# Reshaping a nanobody interface on hydroxymyristoyl-ACP dehydratase

The target was a hydroxymyristoyl-ACP dehydratase from Streptosporangiaceae. Its binding site comprised an exposed strand, a neighbouring acidic loop and a hydrophobic patch beside a helix. All structures and binding effects described here were computed, not measured.

Target sequence: MTALTATVLLDPDEPVLAGHYPGFPVFPGVRVVELADQTVRASAADLELAEIVSARFLRPVLPGDLITVEATLRGGDCTAVVTTDRGETARLRLRYREIGKGGNP

Starting nanobody (VHH): EVQLVESGGGLVQPGGSLRLSCAASGFTISNYVMSWVRQAPGKGLEWIGRIRANRSTGYNPSLKSLVTISRDNSKNTLYLQMNSLRAEDTATYYCARFIPIPGLNFLIVDIWGQGTTVTVSS

In silico complex, binder last:
């Protein structure tokens, strides 16, 4: 079992925030999943994301938020909890597999 | 050894002002995004603002009119000026060094200071 954590800032002046521009308040859930995945793979570079088993999005991430990702990886199974000072933002269950452990045809 | 050491905290009356300092050692502060973060008792971390290498500042929208971040490169020191302090500004104040996450548009904290406590009370 491996416990992983990261604390990150969504800089309110980041140009990517303009990508939310078509009326979306902050980050879509896919961006939250990407952050969680990057947190896991920073410590487990031999793994790749195979499946998003479940994703629950409770609150948006807003410009200027500090975001804490807490991930627990057991084998290929990962639970990630994403929080801000307003509480739990997302809860994810992800499944990983080894990179390059491929099927031959 | 890389360190950040905050100072200047203490007891201050409501309506008062306070300047916090963060002395950096082991690296050149002007090469990094530097930030102030606070944590009120029983609460989570709240981002206050940051200063970039080019001195461009950005602030938490909820705090923008109350705080000013600056740095003195010759002293390798980051500052937080706080004005019109209120009881809700009671917190431990941290400085932090941020680096970008490659491929994503987030800044990650890689170095935290030890914190300095500010108490706003009559």

Numbering is sequential along each chain and follows no antibody scheme. In the starting complex, the binder's CDR3 lay along the target strand, with L107 and V109 forming backbone hydrogen bonds to target L9 and T7, while binder F106 occupied the hydrophobic patch. In CDR2, R50 and R52 paired with the acidic loop, and framework residues V37, W47 and W112 added packing. Each design was made from the parent sequence, meaning the best one found up to that point.

## The strand and the acidic loop

On a quick pass, G58H+V109H was predicted to hurt binding severely. In the parent, G58 in CDR2 had grazed target D13, and V109 had paired with the backbone of target T7. The variant could not be placed reliably on the target, so no contacts explained the loss, and neither histidine could be blamed individually.

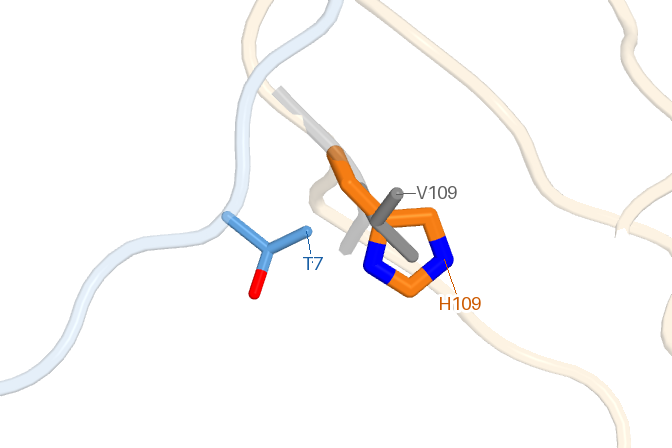
V109H is shown near target T7, with the old side chain gray, the new one orange and the target blue, as in all close-ups. Each close-up shows one of several predicted models, with close polar atoms joined by dashes; the text goes by what most predictions agree on, which may be fewer bonds.

Versus the parent sequence, R50K+Y59V bound about equally well in the model. Lysine kept the salt bridges from position 50 to target D11 and D13, suggesting that either positive side chain could serve. Valine gave up a faint contact with target P12, and binder R52 lost its bridge to D11. Neither substitution was kept.

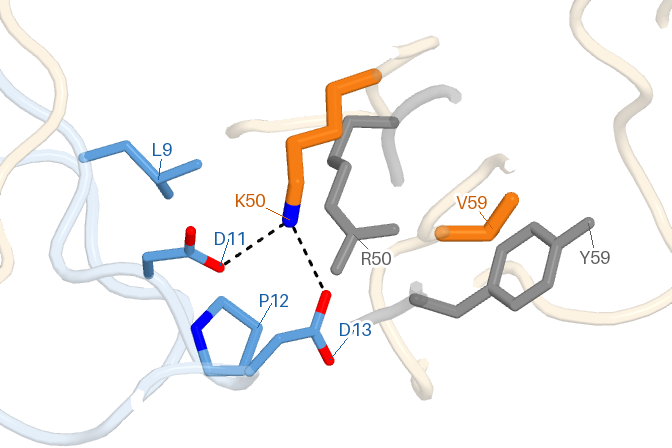
R50K+Y59V is shown with target L9, D11, P12 and D13.

## CDR3 and the hydrophobic patch

Our model estimated that N105P boosted binding. The CDR3 asparagine had only skimmed target L10, E14, V16 and R31, whereas proline settled against V16. Its ring offers a nonpolar surface and restricts the backbone, so it may have both improved packing and steadied the loop. This design became the parent sequence.

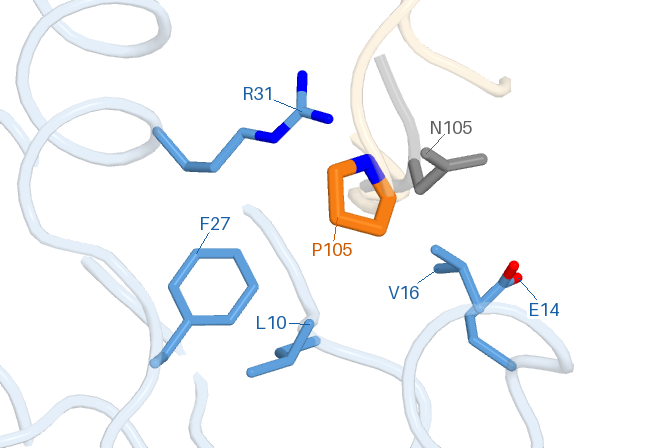
N105P is shown with target L10, E14, V16, F27 and R31.

The F106D change seemed to hurt predicted binding. Phenylalanine had nestled among target V8, L10, F27, L35 and I67. Aspartate retained only V8 from that group and formed a salt bridge with target R31. The new ion pair probably could not repay the lost packing and the cost of placing a charge in oily surroundings, and F106 stayed.

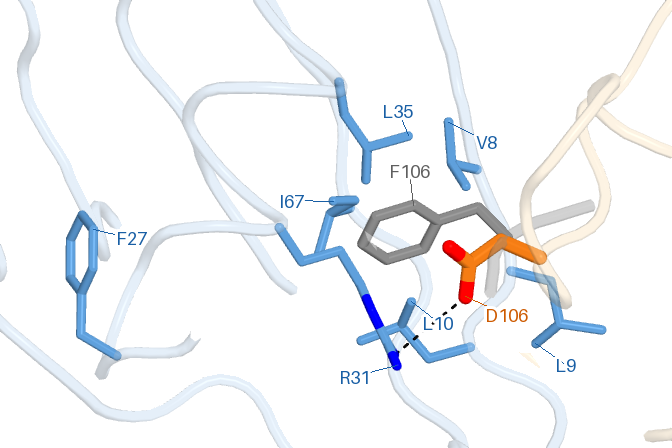
F106D is shown with target V8, L10, F27, R31, L35 and I67.

In comparison to the parent sequence, the binder carrying R52Y+L104S showed a loss of computed affinity. Tyrosine replaced the salt bridge to target D11 with a hydrogen bond, while serine gave up leucine's packing on target E34 and merely brushed R31. Either could have been costly, despite new contacts from binder P105 and L107 to D11. The pair was dropped.

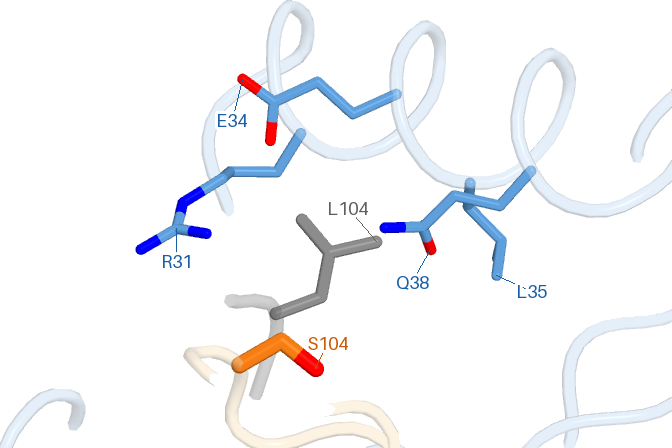
L104S is shown with target R31, E34, L35 and Q38.

P105Y+L107V amounted to a large downgrade in predicted binding. Tyrosine lost proline's contact with target V16 and made only glancing contact with L9 and R31. Valine kept the backbone hydrogen bond and packing with target L9, but binder V109 stopped packing against T7. The loop may have fitted the strand less well, although this design could not separate the substitutions. Both were discarded.

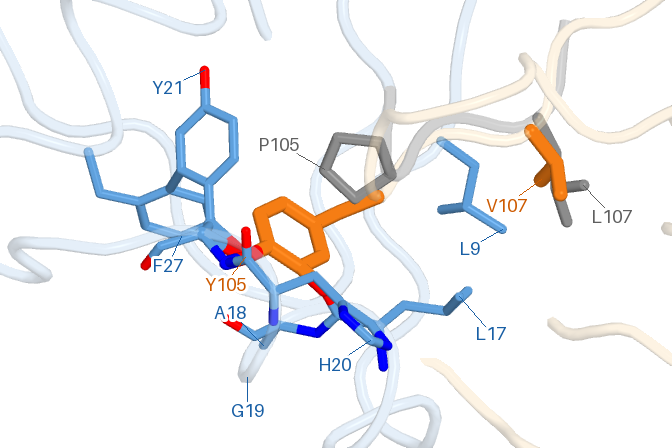
P105Y+L107V is shown with target residues including L9, H20, Y21 and F27.

At a glance, F106W+I108S seemed neutral for modelled binding. Tryptophan kept phenylalanine's partners and also reached target R31 and V61, while serine lost isoleucine's packing on target V8. Elsewhere, binder L104 gained target Q38 and binder W47 lost target L66. A gain at one position may have offset a loss at the other, or both may have mattered little. The parent sequence remained in place.

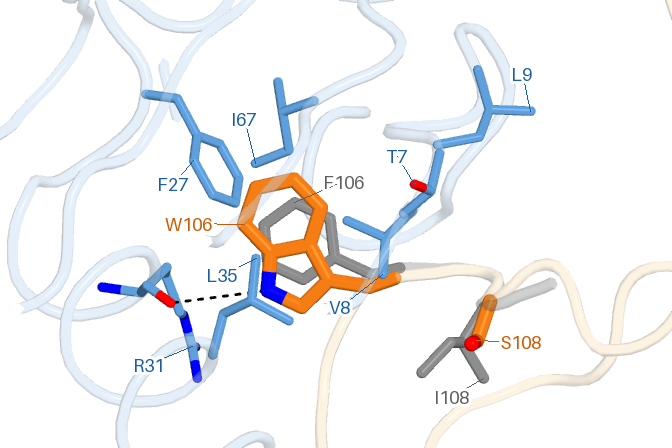
F106W+I108S is shown with target T7, V8, F27, R31, L35 and I67.

Against the parent sequence, I108L was predicted to bind better. Both isomers rested on target V8, while binder L104 gained contact with target Q38 and binder F98 lost contact with target L66. These shifts did not clearly explain the gain, though leucine branches farther from the backbone and may have fitted more comfortably. I108L joined N105P in the parent sequence.

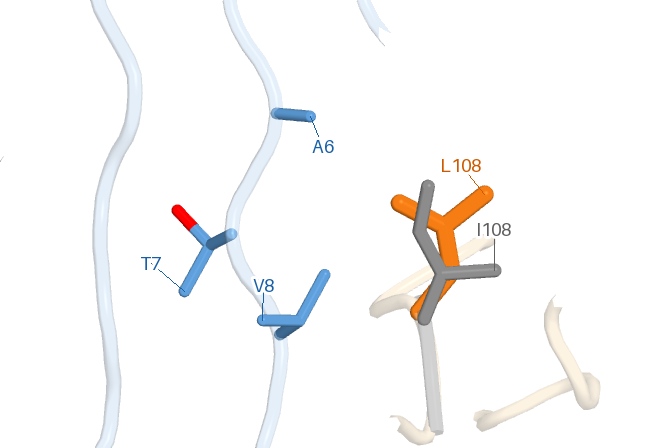
I108L is shown with target A6, T7 and V8.

Our model estimated that R55G+F106Y left binding about the same. Position 55 in CDR2 had no lasting contact with the target before or after. Tyrosine's hydroxyl allowed a hydrogen bond to the backbone of target R31, and its ring kept most of the hydrophobic contacts but lost L10. Binder I101 also reached target Q38. The patch appeared to tolerate tyrosine, but this design was not adopted.

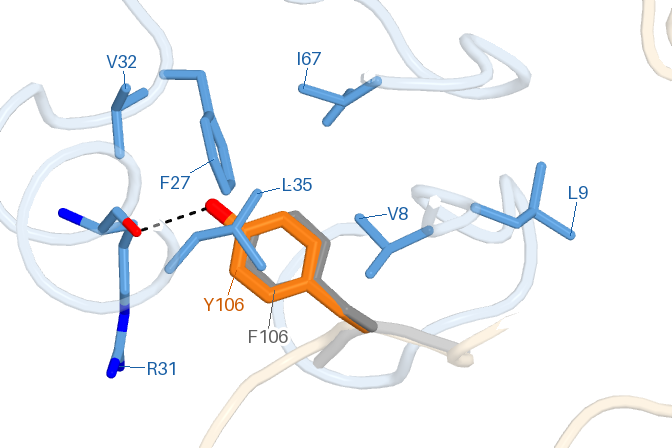
F106Y is shown with target V8, F27, R31, V32, L35 and I67.

## CDR2 beside the acidic loop

The R52E change seemed to weaken binding in the model. Arginine had formed salt bridges with target D11 and E14, whereas glutamate found no stable partner, probably because those acidic residues repelled it. Binder P105 gained a backbone hydrogen bond to D11, and binder E46 no longer sat near the like charge of target D85, but these did not compensate. R52 was retained.

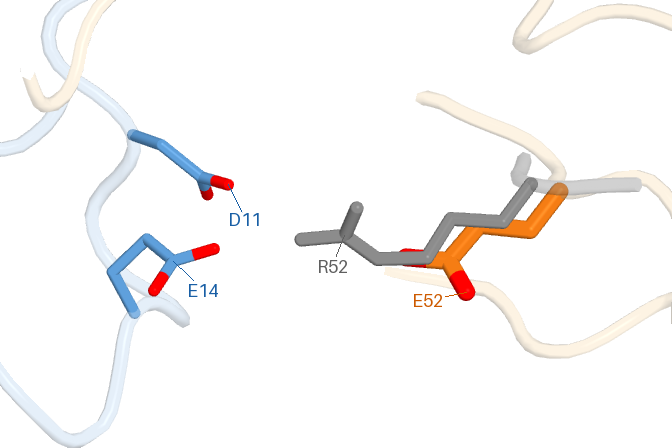
R52E is shown with target D11 and E14.

Compared with the parent sequence, the binder carrying S56G+G58A showed essentially no change in predicted affinity. Position 56 held no steady contact in either form. Alanine at 58 lightly touched target P12 as well as D13, and binder L104 lost its packing on target Q38. There appeared to be room for a methyl group at 58, but the pair was not carried forward.

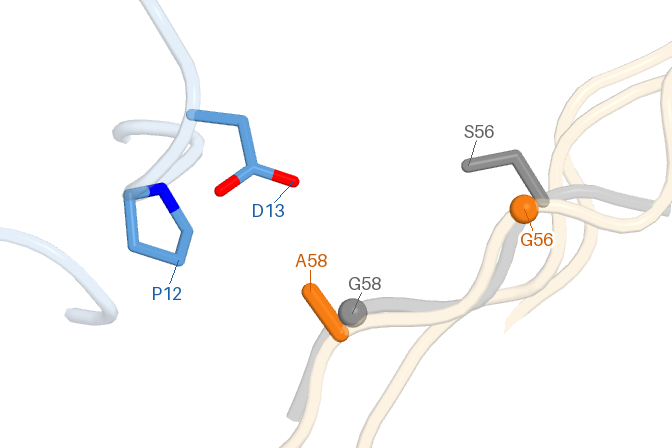
S56G+G58A is shown with target P12 and D13.

## Around target L9 and the adjoining loop

F98L+F106Y came out as an upgrade to predicted binding. Leucine at CDR3 position 98 lay against target L9, as phenylalanine had. Y106 again hydrogen-bonded to the backbone of target R31, this time keeping L10 along with the rest of the patch. Binder I101 and P105 gained packing on target Q38 and E14, respectively. Since F106Y had been neutral alongside R55G, the benefit may have come from F98L or from the combination, but F98L was never tested alone. Both entered the parent sequence.

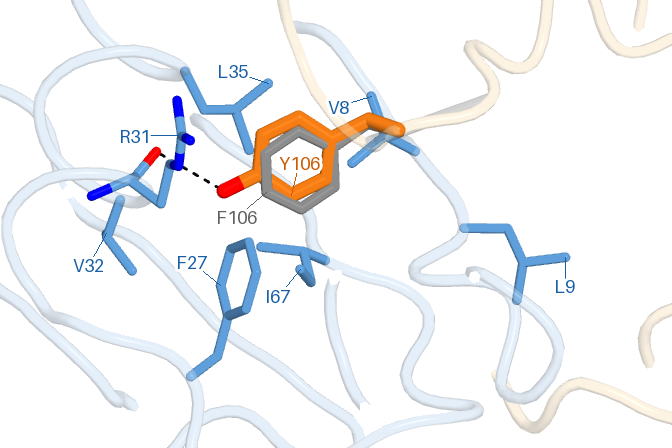
F106Y, from the F98L+F106Y design, is shown with target V8, L9, F27, R31, L35 and I67.

A quick look at G58Y showed weaker predicted binding. Where glycine had scarcely met target D13, tyrosine pressed against P12 and D13, and binder P105 and L107 gained packing on target L10 and D11. The added contacts did not explain the loss. A bulky ring may have crowded the loop or hindered water from reaching D13, and the design was set aside.

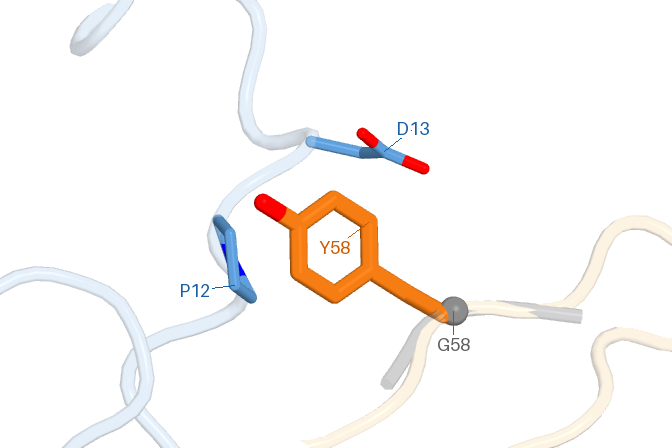
G58Y is shown with target P12 and D13.

Versus the parent sequence, L107V bound worse in the model. The backbone hydrogen bond to target L9 survived, but the packing against that residue disappeared. Valine had kept this packing in P105Y+L107V, so its shorter side chain could evidently reach L9 in some settings, though perhaps less snugly than leucine. L107 stayed.

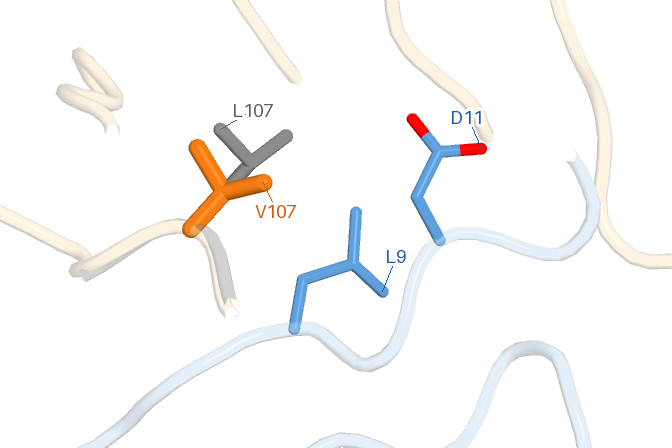
L107V is shown with target L9 and D11.

Our model estimated that L98M diminished binding. Methionine still lay against target L9, and binder P105 and L107 gained contacts with target L10 and D11, so the contacts offered no clear cause. A flexible, unbranched side chain may have been more costly to hold in place. Leucine was kept.

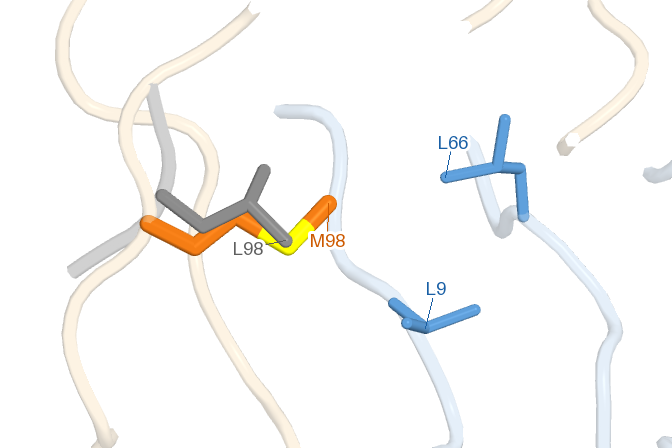
L98M is shown with target L9 and L66.

The G58H change seemed to hurt computed binding. Histidine went beyond glycine's faint contact, lying against target P12 and D13 and hydrogen-bonding to D13. Binder R52 gained a salt bridge to target E14, binder P105 exchanged E14 for L10, and binder L107 reached D11. As with tyrosine, extra contacts accompanied a poorer result, suggesting that bulk was unwelcome here. G58H may therefore have contributed to the loss seen with G58H+V109H, and glycine remained.

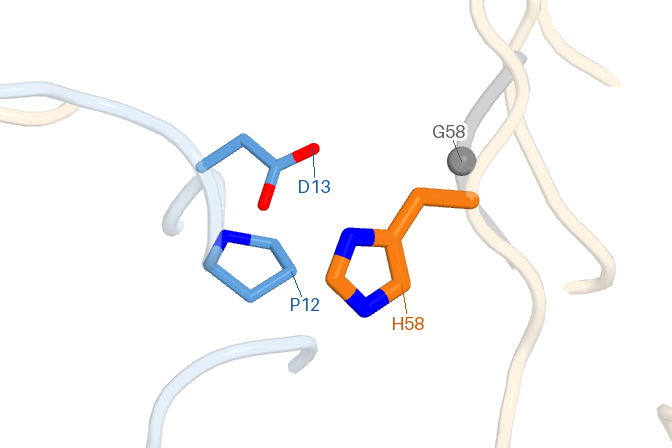
G58H is shown with target P12 and D13.

## The whole interface

The best design carried F98L+N105P+F106Y+I108L. It was predicted to bind far better than the starting nanobody, and its interface was modelled with confidence.

Final sequence: EVQLVESGGGLVQPGGSLRLSCAASGFTISNYVMSWVRQAPGKGLEWIGRIRANRSTGYNPSLKSLVTISRDNSKNTLYLQMNSLRAEDTATYYCARLIPIPGLPYLLVDIWGQGTTVTVSS

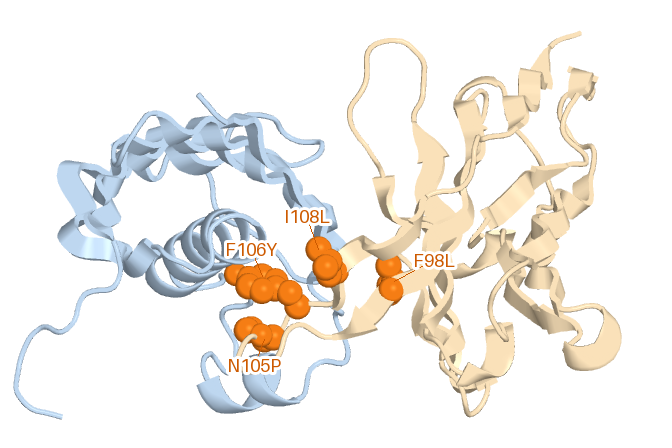
The final complex is shown with the target pale blue, the binder pale orange and the side chains that differ from the start as orange spheres.

The predictions favored a binder whose CDR3 paired with the target strand through the backbones of L107 and V109, with leucines at 98, 107 and 108 covering target L9 and V8. They also favored proline at 105 against target V16 and an aromatic ring at 106 in the hydrophobic patch, where tyrosine could add a hydrogen bond to the backbone of target R31. In CDR2, the preferred designs kept positive charges at 50 and 52 facing the acidic loop, with a small residue at 58.

The predictions argued against acidic side chains at binder positions 52 and 106, bulky rings at 58, valine at 107 and methionine at 98. On this target, they favored side chains of suitable size, shape and charge over those that simply made more contacts.